An exposed β-strand edge beside an acidic helix poses a mixed chemical problem: backbone groups that can hydrogen-bond, greasy side chains and water-loving carboxylates all share one small surface. That was the site here, on an acylphosphatase from Bacteroidota. Every structure and binding effect below was computed, and none was measured.

Target sequence: MKAVKISVRGKVQGVFFRASAKHQAKSLSLVGWCRNEADGSVLINIEGKEQDVNDFIDWCSLGPELSKVEEVMVELIPVTQGFEDFEIRR

Starting 68-residue minibinder: MEVTIVVYEDKGRRYVVVRVPGRKPIFLENVTEEWAERIIEYYRERGYEVNVRYKEGTKEEVLAELSQ

A model of the two together, with the target as the first chain:
């Protein structure tokens, strides 16, 4: 089990990034949340099997078709086991 | 194509930068040695030629080298 906080910067808000992230997370059996930040970035908290976390991180560097990802920053955080699904937060 | 992975240490903390061709870099902070090795293998398993570098320095110094 591995948990990460991911900050994605670039043209990533208003391009379906959060909806795409939710789709990716659910397909990889990852739990957590994502939200838009006031600075224009998308913040993502995910938790799951290391291999699936790695898949998700790689996907973030690509993003959905309308996005233009400029930077992905990943921080290891403690596993909480406090999530049962992946949600989009406001 | 070739993925460049830099495993670097700055003030005793381990970081990983991944450069996939055609994409901007991924920065991983607070990475264990084991996780760094698994990230390297992750890209090898996907058929990339992986160029791994180990160094000490700051994020800015590593980025400057990658831009050359």
């Amino acid at each position: 089990m591995k948990a990460v906080k991911i900050s994605v910067r670039g043209k990533v808000q208003g391009v379906f990034f959060r909806a795409s992230a939710k789709h990716q997370a659910k397909s990889l059996s990852l739990v957590g949340w994502c939200r838009n930040e006031a600075d224009g970035s998308v913040l993502i908290n995910i938790e799951g099997k290391e291999q699936d976390v790695n898949d998700f991180i790689d996907w973030c560097s690509l993003g959905p078709e309308l996005s233009k990802v400029e930077e992905v920053m990943v921080e290891l955080i403690p596993v909480t086991q406090g999530f049962e699904d992946f949600e989009i937060r406001r | 194509m070739e993925v460049t992975i830099v495993v670097y240490e700055d003030k005793g903390r381990r970081y990983v930068v991944v450069r996939v061709p055609g994409r901007k870099p991924i920065f991983l902070e607070n990475v264990t040695e084991e996780w760094a090795e698994r990230i390297i293998e992750y890209y090898r398993e996907r058929g990339y030629e992986v160029n791994v570098r180990y160094k000490e320095g700051t994020k800015e110094e590593v980025l400057a080298e990658l831009s050359q």

The binder's third strand paired with the target's strand at Val72 and Val74, while its first helix lay against the target helix carrying Glu50, Asp55 and Asp58. Each mutant was compared with the reference, the best design up to that point.

## Mutant 1: Glu29 to Asp, Asn30 to Ser

In the loop after the binder's third strand, Glu29 hydrogen-bonded through its backbone to target Val74 and sat near the like-charged Glu75. Its neighbour Asn30 grazed target Leu76. The mutant was predicted to bind far worse, and it could not be placed reliably on the target. The swaps may have disturbed the loop where the strand pairing ended.

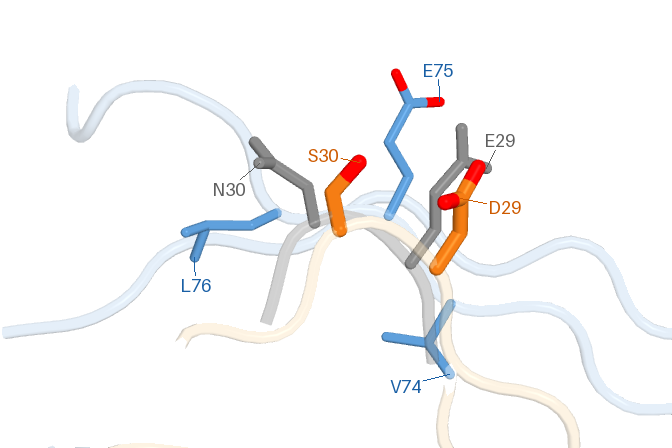
Glu29 to Asp and Asn30 to Ser, laid onto the earlier pose, with old side chains gray, new ones orange and target Val74, Glu75 and Leu76 blue. Throughout, dashed lines are the polar contacts of just the one model drawn; some don't hold up in repeat predictions, and the text doesn't count them.

## Mutant 2: Asn30 to Tyr, Trp35 to Ile

While Asn30 only skimmed the target, Trp35 on the binder's first helix covered target Lys2, Val4, Glu50 and Leu76 and hydrogen-bonded to Asn54. A large predicted loss followed, with no dependable binding pose. Isoleucine probably could not replace the broad indole ring, though the tyrosine may share the blame.

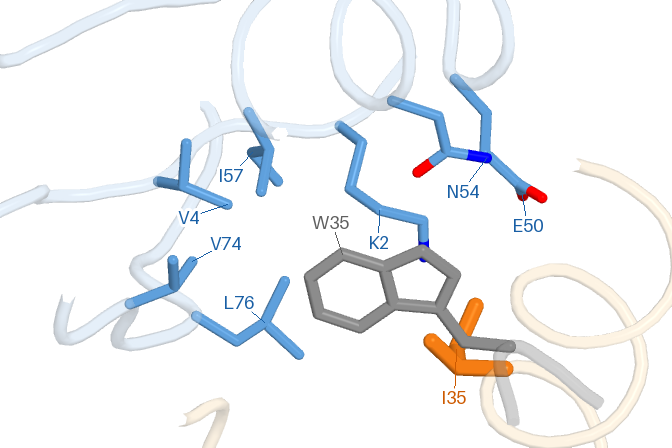
Trp35 to Ile, laid onto the earlier pose, with target Lys2, Val4, Glu50, Asn54 and Leu76.

## Mutant 3: Arg23 to Ile, Leu28 to Ile

The binder's loop residue Arg23 formed a salt bridge with target Asp58 and hydrogen-bonded to Ser61, while Leu28 on the pairing strand rested against target Val74. These swaps were predicted to be severely damaging, and the pose became uncertain. Isoleucine cannot supply arginine's polar contacts, a plausible cause, although the altered branching at position 28 could also have mattered.

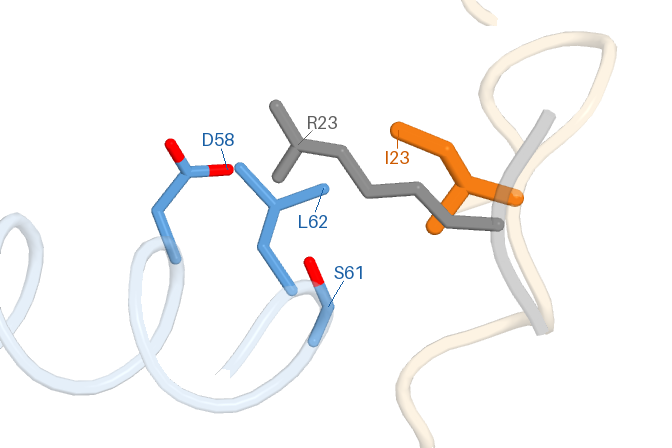
Arg23 to Ile, with target Asp58, Ser61 and Leu62.

## Mutant 4: Phe27 to Ile, Leu28 to Phe

On the pairing strand, Phe27 lay over target Glu71 and Met73, its backbone bonded to Val72 and Val74. Binder Leu28 touched only Val74. This mutant was predicted to bind better and became the reference.

Ile27 preserved the old contacts, and Phe28 reached target Ile57 as well as Val74. The larger ring likely filled the hydrophobic space between the target's helix and strand more fully, though neither swap was tested alone. The gain came even though binder Trp35 lost contact with target Glu50 and Asn54.

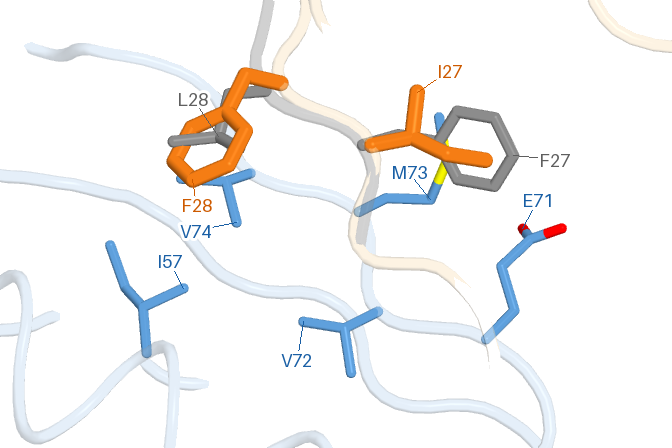
Phe27 to Ile and Leu28 to Phe, with target Ile57 and Glu71 through Val74.

## Mutant 5: Pro25 to Phe, Tyr42 to Gln

Pro25, just before the binder's pairing strand, made a backbone hydrogen bond with target Val72. Tyr42, on the first helix, leaned on target Asn54 and Asp55 and hydrogen-bonded to the latter. Replacing them was predicted to impair binding greatly.

Phe25 kept the backbone bond and Gln42 hydrogen-bonded to Asn54 and Asp55, but binder Ile26 came off target Ile57. Polar contacts apparently could not make up for losing tyrosine's ring, proline's rigidity or both.

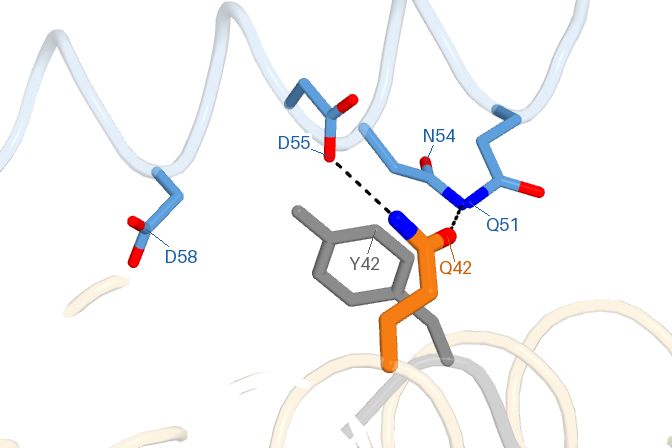
Tyr42 to Gln, with target Gln51, Asn54, Asp55 and Asp58.

## Mutant 6: Pro25 to Phe, Tyr42 to Asn

The same binder positions changed again: Pro25 beside target Val72, and Tyr42 over target Asn54 and Asp55. The result was expected to be a much weaker binder. Asn42 touched Asn54 and hydrogen-bonded to target Gln51, leaving Asp55 behind. Since this mutant and the previous one shared Phe25, a loosened loop could explain their losses as readily as the missing tyrosine.

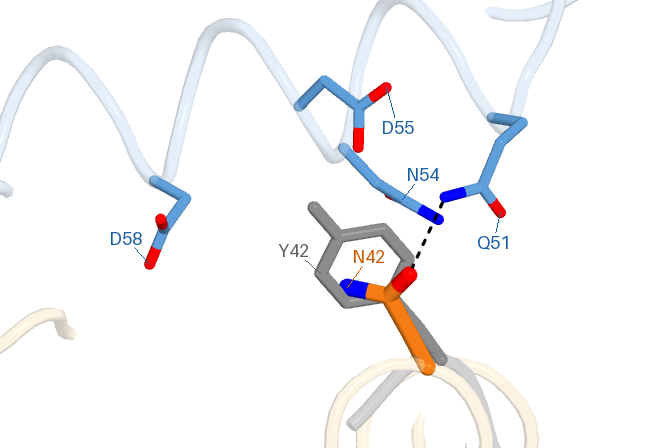
Tyr42 to Asn, with target Gln51, Asn54, Asp55 and Asp58.

## Mutant 7: Glu29 to Leu, Arg38 to Val

Binder Glu29 lay against target Met73 and near Glu75, while Arg38 on the first helix formed a salt bridge with target Glu50. The mutant was predicted to bind worse.

Leu29 retained the Met73 contact and the backbone bond to target Val74. Val38 still touched Glu50 but could not pair with its charge, and binder Lys59 lost its salt bridge to target Glu71. Those losses probably outweighed any relief from repulsion.

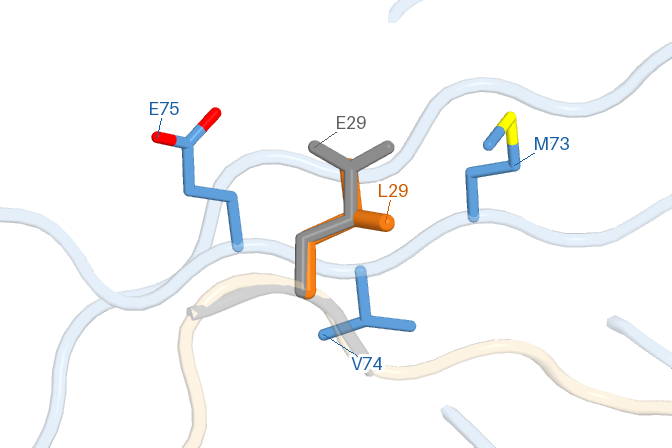
Glu29 to Leu, with target Met73, Val74 and Glu75.

## Mutant 8: Lys24 to Ala, Arg46 to Lys

The binder's loop residue Lys24 made a salt bridge with target Glu70, and Arg46 on the first helix did likewise with target Asp55 and Asp58. The swaps brought a large predicted gain, and both were carried forward.

Ala24 nestled against target Ser61, Val69 and Glu70, gaining a backbone-to-backbone hydrogen bond with Ser61, whereas Lys46 only brushed the aspartates. A small side chain may have let the loop settle closer, which can be worth more than solvent-exposed salt bridges. The swaps were not separated, so that remains an inference.

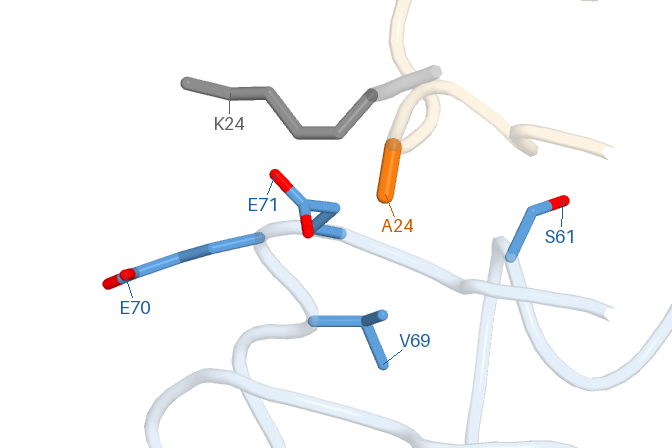
Lys24 to Ala, with target Ser61, Val69, Glu70 and Glu71.

## Mutant 9: Tyr54 to Arg, Leu63 to Ile

Tyr54 on the binder's fourth strand had no lasting contact with the target, and Leu63 on its second helix just reached target Glu71. The pair was predicted to be damaging. Neither new residue engaged the target, and binder Lys59 lost its hold on target Glu71 and Met73. Perhaps β-branched isoleucine, less suited to helices than leucine, unsettled the helix carrying Lys59.

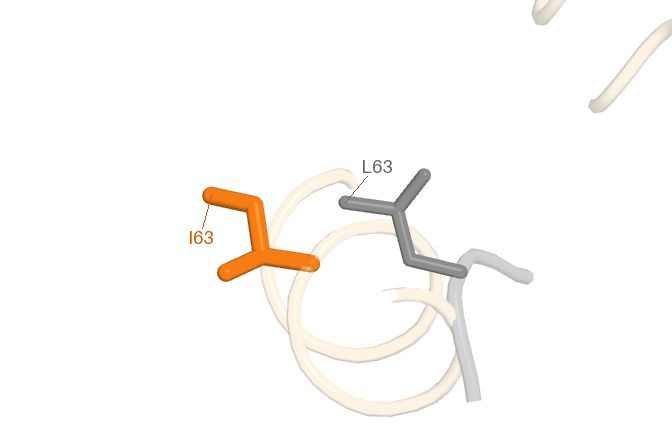
Leu63 to Ile, with the old binder laid onto the new pose and no target residue close enough to draw.

## Mutant 10: Phe28 to Val, Leu63 to Val

Binder Phe28 spanned target Ile57 and Val74, while Leu63 sat at the rim near target Glu71. The valines were predicted to impair binding. Val28 held on to Val74 but fell short of Ile57, and Val63 made no persistent contact. An underfilled hydrophobic patch is a likely reason, with a possible contribution from the helix swap.

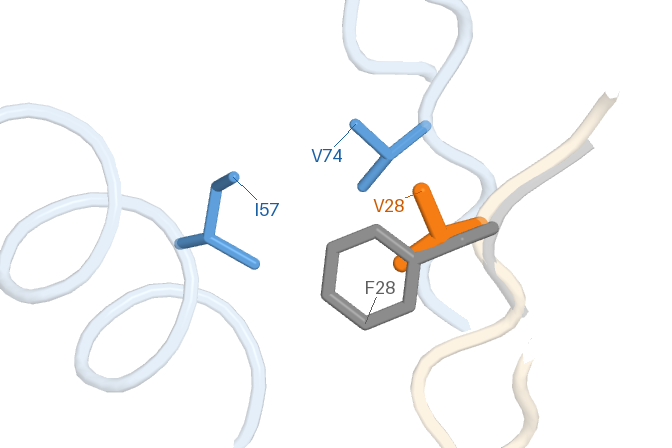
Phe28 to Val, with target Ile57 and Val74.

## Mutant 11: Ala24 to Arg, Glu29 to Lys

Binder Ala24 was backbone-bonded to target Ser61, and Glu29 lay on target Met73 near Glu75. Placing positive charges at both positions produced a predicted loss.

Arg24 formed a salt bridge with target Glu70 but gave up Ser61, while Lys29 kept its packing and removed the like-charge pairing. This fit the idea that a close backbone approach at position 24 mattered more than a charge pair.

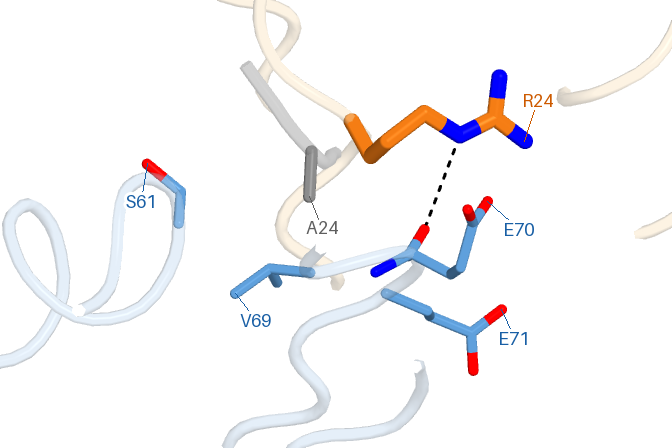
Ala24 to Arg, with target Ser61, Val69, Glu70 and Glu71.

## Mutant 12: Phe28 to Leu, Leu63 to Ile

Binder Phe28, lying across target Ile57 and Val74, returned to leucine, and Leu63 changed at the fringe of target Glu71. This was expected to be a weaker binder. Leu28 reached only Val74, and Ile63 had no stable contact. The result again suggested that reaching Ile57 helped, although Ile63 had also featured in mutant 9's loss.

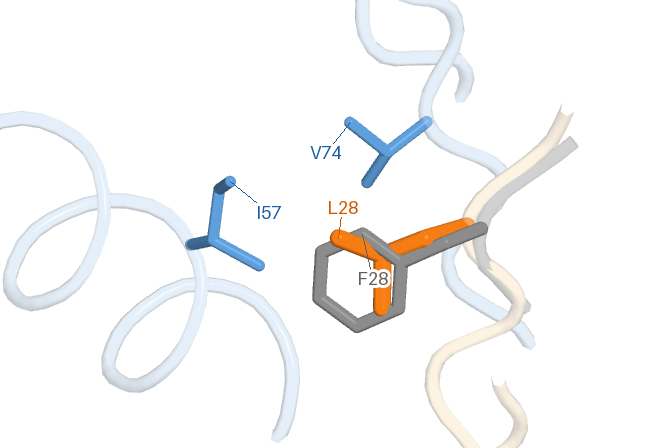
Phe28 to Leu, with target Ile57 and Val74.

## Mutant 13: Pro21 to Glu, Asn30 to Glu

Pro21 and Asn30 sat in binder loops, and neither touched the target consistently in the reference. The glutamates were predicted to improve binding, making this the new reference. Neither formed a lasting contact, and binder Arg23 lost its hydrogen bond to the backbone of target Asp58. The contacts did not explain the gain.

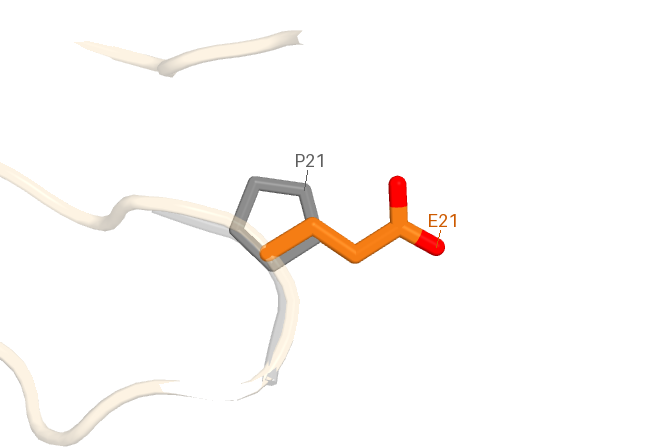
Pro21 to Glu, with no target residue near enough to draw.

## Mutant 14: Arg23 to Phe, Leu63 to Gln

Binder Arg23 paired with target Asp58 and rested on Ser61, while Leu63 grazed target Glu71. The mutant was predicted to bind worse.

Phe23 lay against target Ser61 and Leu62, and Gln63 stayed marginal. The salt bridge was gone, as was binder Tyr43's packing against Asp58. Like the earlier isoleucine, a hydrophobic residue at position 23 seemed a poor substitute for a positive charge.

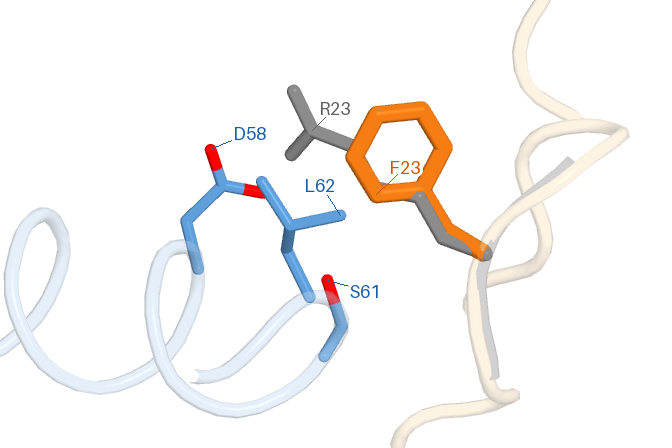
Arg23 to Phe, with target Asp58, Ser61 and Leu62.

## Mutant 15: Ala24 to Ile, Ile27 to Phe

Binder Ala24 sat against target Ser61, Val69 and Glu70, and Ile27 covered target Glu71 and Met73. The predicted loss was large.

Ile24 touched more of the target's strand, yet its backbone bond to Ser61 vanished, along with that between binder Pro25 and target Val72. Phe27 kept Met73 but not Glu71. The added bulk probably propped the loop away from its backbone partners.

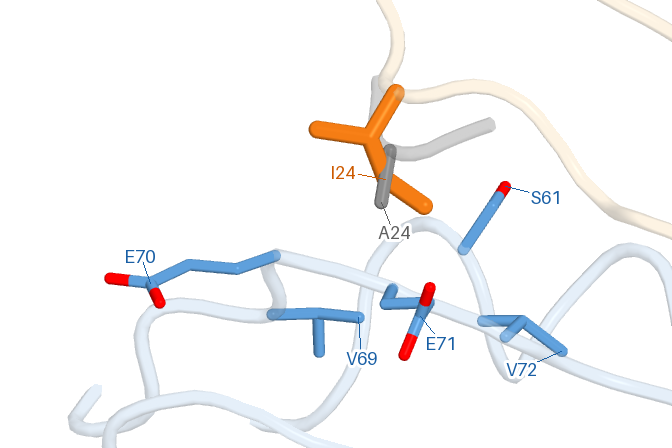
Ala24 to Ile, with target Ser61 and Val69 through Val72.

## Mutant 16: Tyr15 to His, Glu41 to Asp

Neither Tyr15 on the binder's second strand nor Glu41 on its first helix had a regular partner on the target. The swaps were predicted to be tolerated, with binding about unchanged, and the reference stayed. The new residues also remained clear of the interface, presumably why they mattered little.

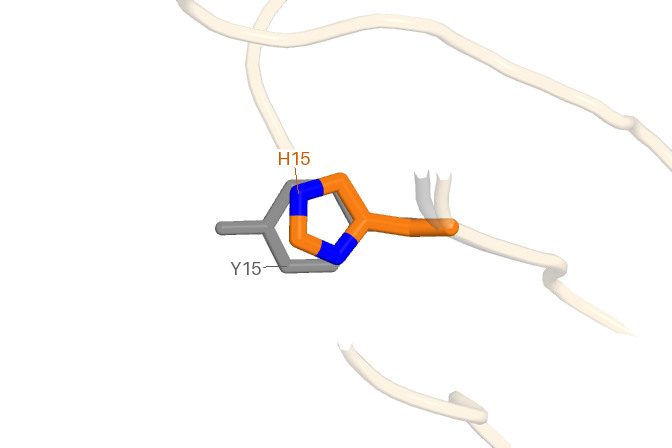
Tyr15 to His, with no target residue within drawing range.

## Mutant 17: Glu49 to Asp, Gly57 to Ala

Binder Glu49, on the fourth strand, and Gly57, in the following loop, both lay outside the contact surface. Predicted binding was essentially the same, and the swaps were not kept. Neither new residue engaged the target. Binder Ala24 and Lys59 lost their packing on target Ser61 and Met73, respectively, at no evident cost.

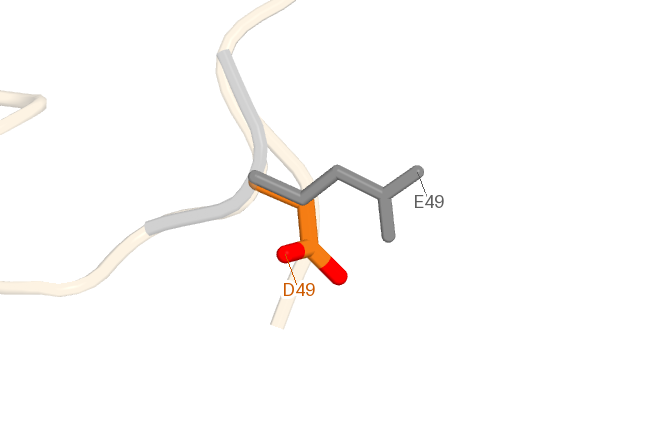
Glu49 to Asp, with no target residue close enough to show.

## The resulting design

Mutant 13 was the best overall and was predicted to bind far better than the start, with a confidently modelled interface. It carried Pro21 to Glu, Lys24 to Ala, Phe27 to Ile, Leu28 to Phe, Asn30 to Glu and Arg46 to Lys.

Final sequence: MEVTIVVYEDKGRRYVVVRVEGRAPIIFEEVTEEWAERIIEYYREKGYEVNVRYKEGTKEEVLAELSQ

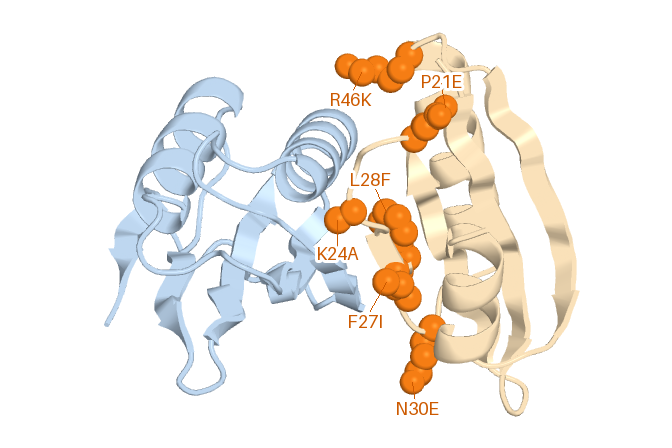
The final complex, with the target pale blue, the binder pale orange and side chains that differ from the start as orange spheres.

## What this target wants

The predictions favored a binder whose backbone ran close along the target, with positions 24, 25, 27 and 29 hydrogen-bonding to target Ser61, Val72 and Val74. Along that stretch they preferred small alanine at 24, isoleucine at 27 and a phenylalanine at 28 that spanned target Ile57 and Val74. Binder Ile26, never varied, added hydrophobic packing.

Around this core, the favored design met the target's acids with positive charges and hydrogen-bond donors. Binder Arg23 and Tyr43 engaged target Asp58, Tyr42 and Lys46 engaged target Asp55, Arg38 paired with target Glu50, and Lys59 with target Glu71. Binder Trp35 covered target Leu76.

Because swaps came in pairs, single-position lessons remain inferences. Still, the predictions argued against bulk at 24, smaller side chains at 28 and hydrophobic replacements for Arg23 or Arg38. They also disfavored every mutant that replaced the binder's Pro25, Glu29, Trp35, Tyr42 or Leu63.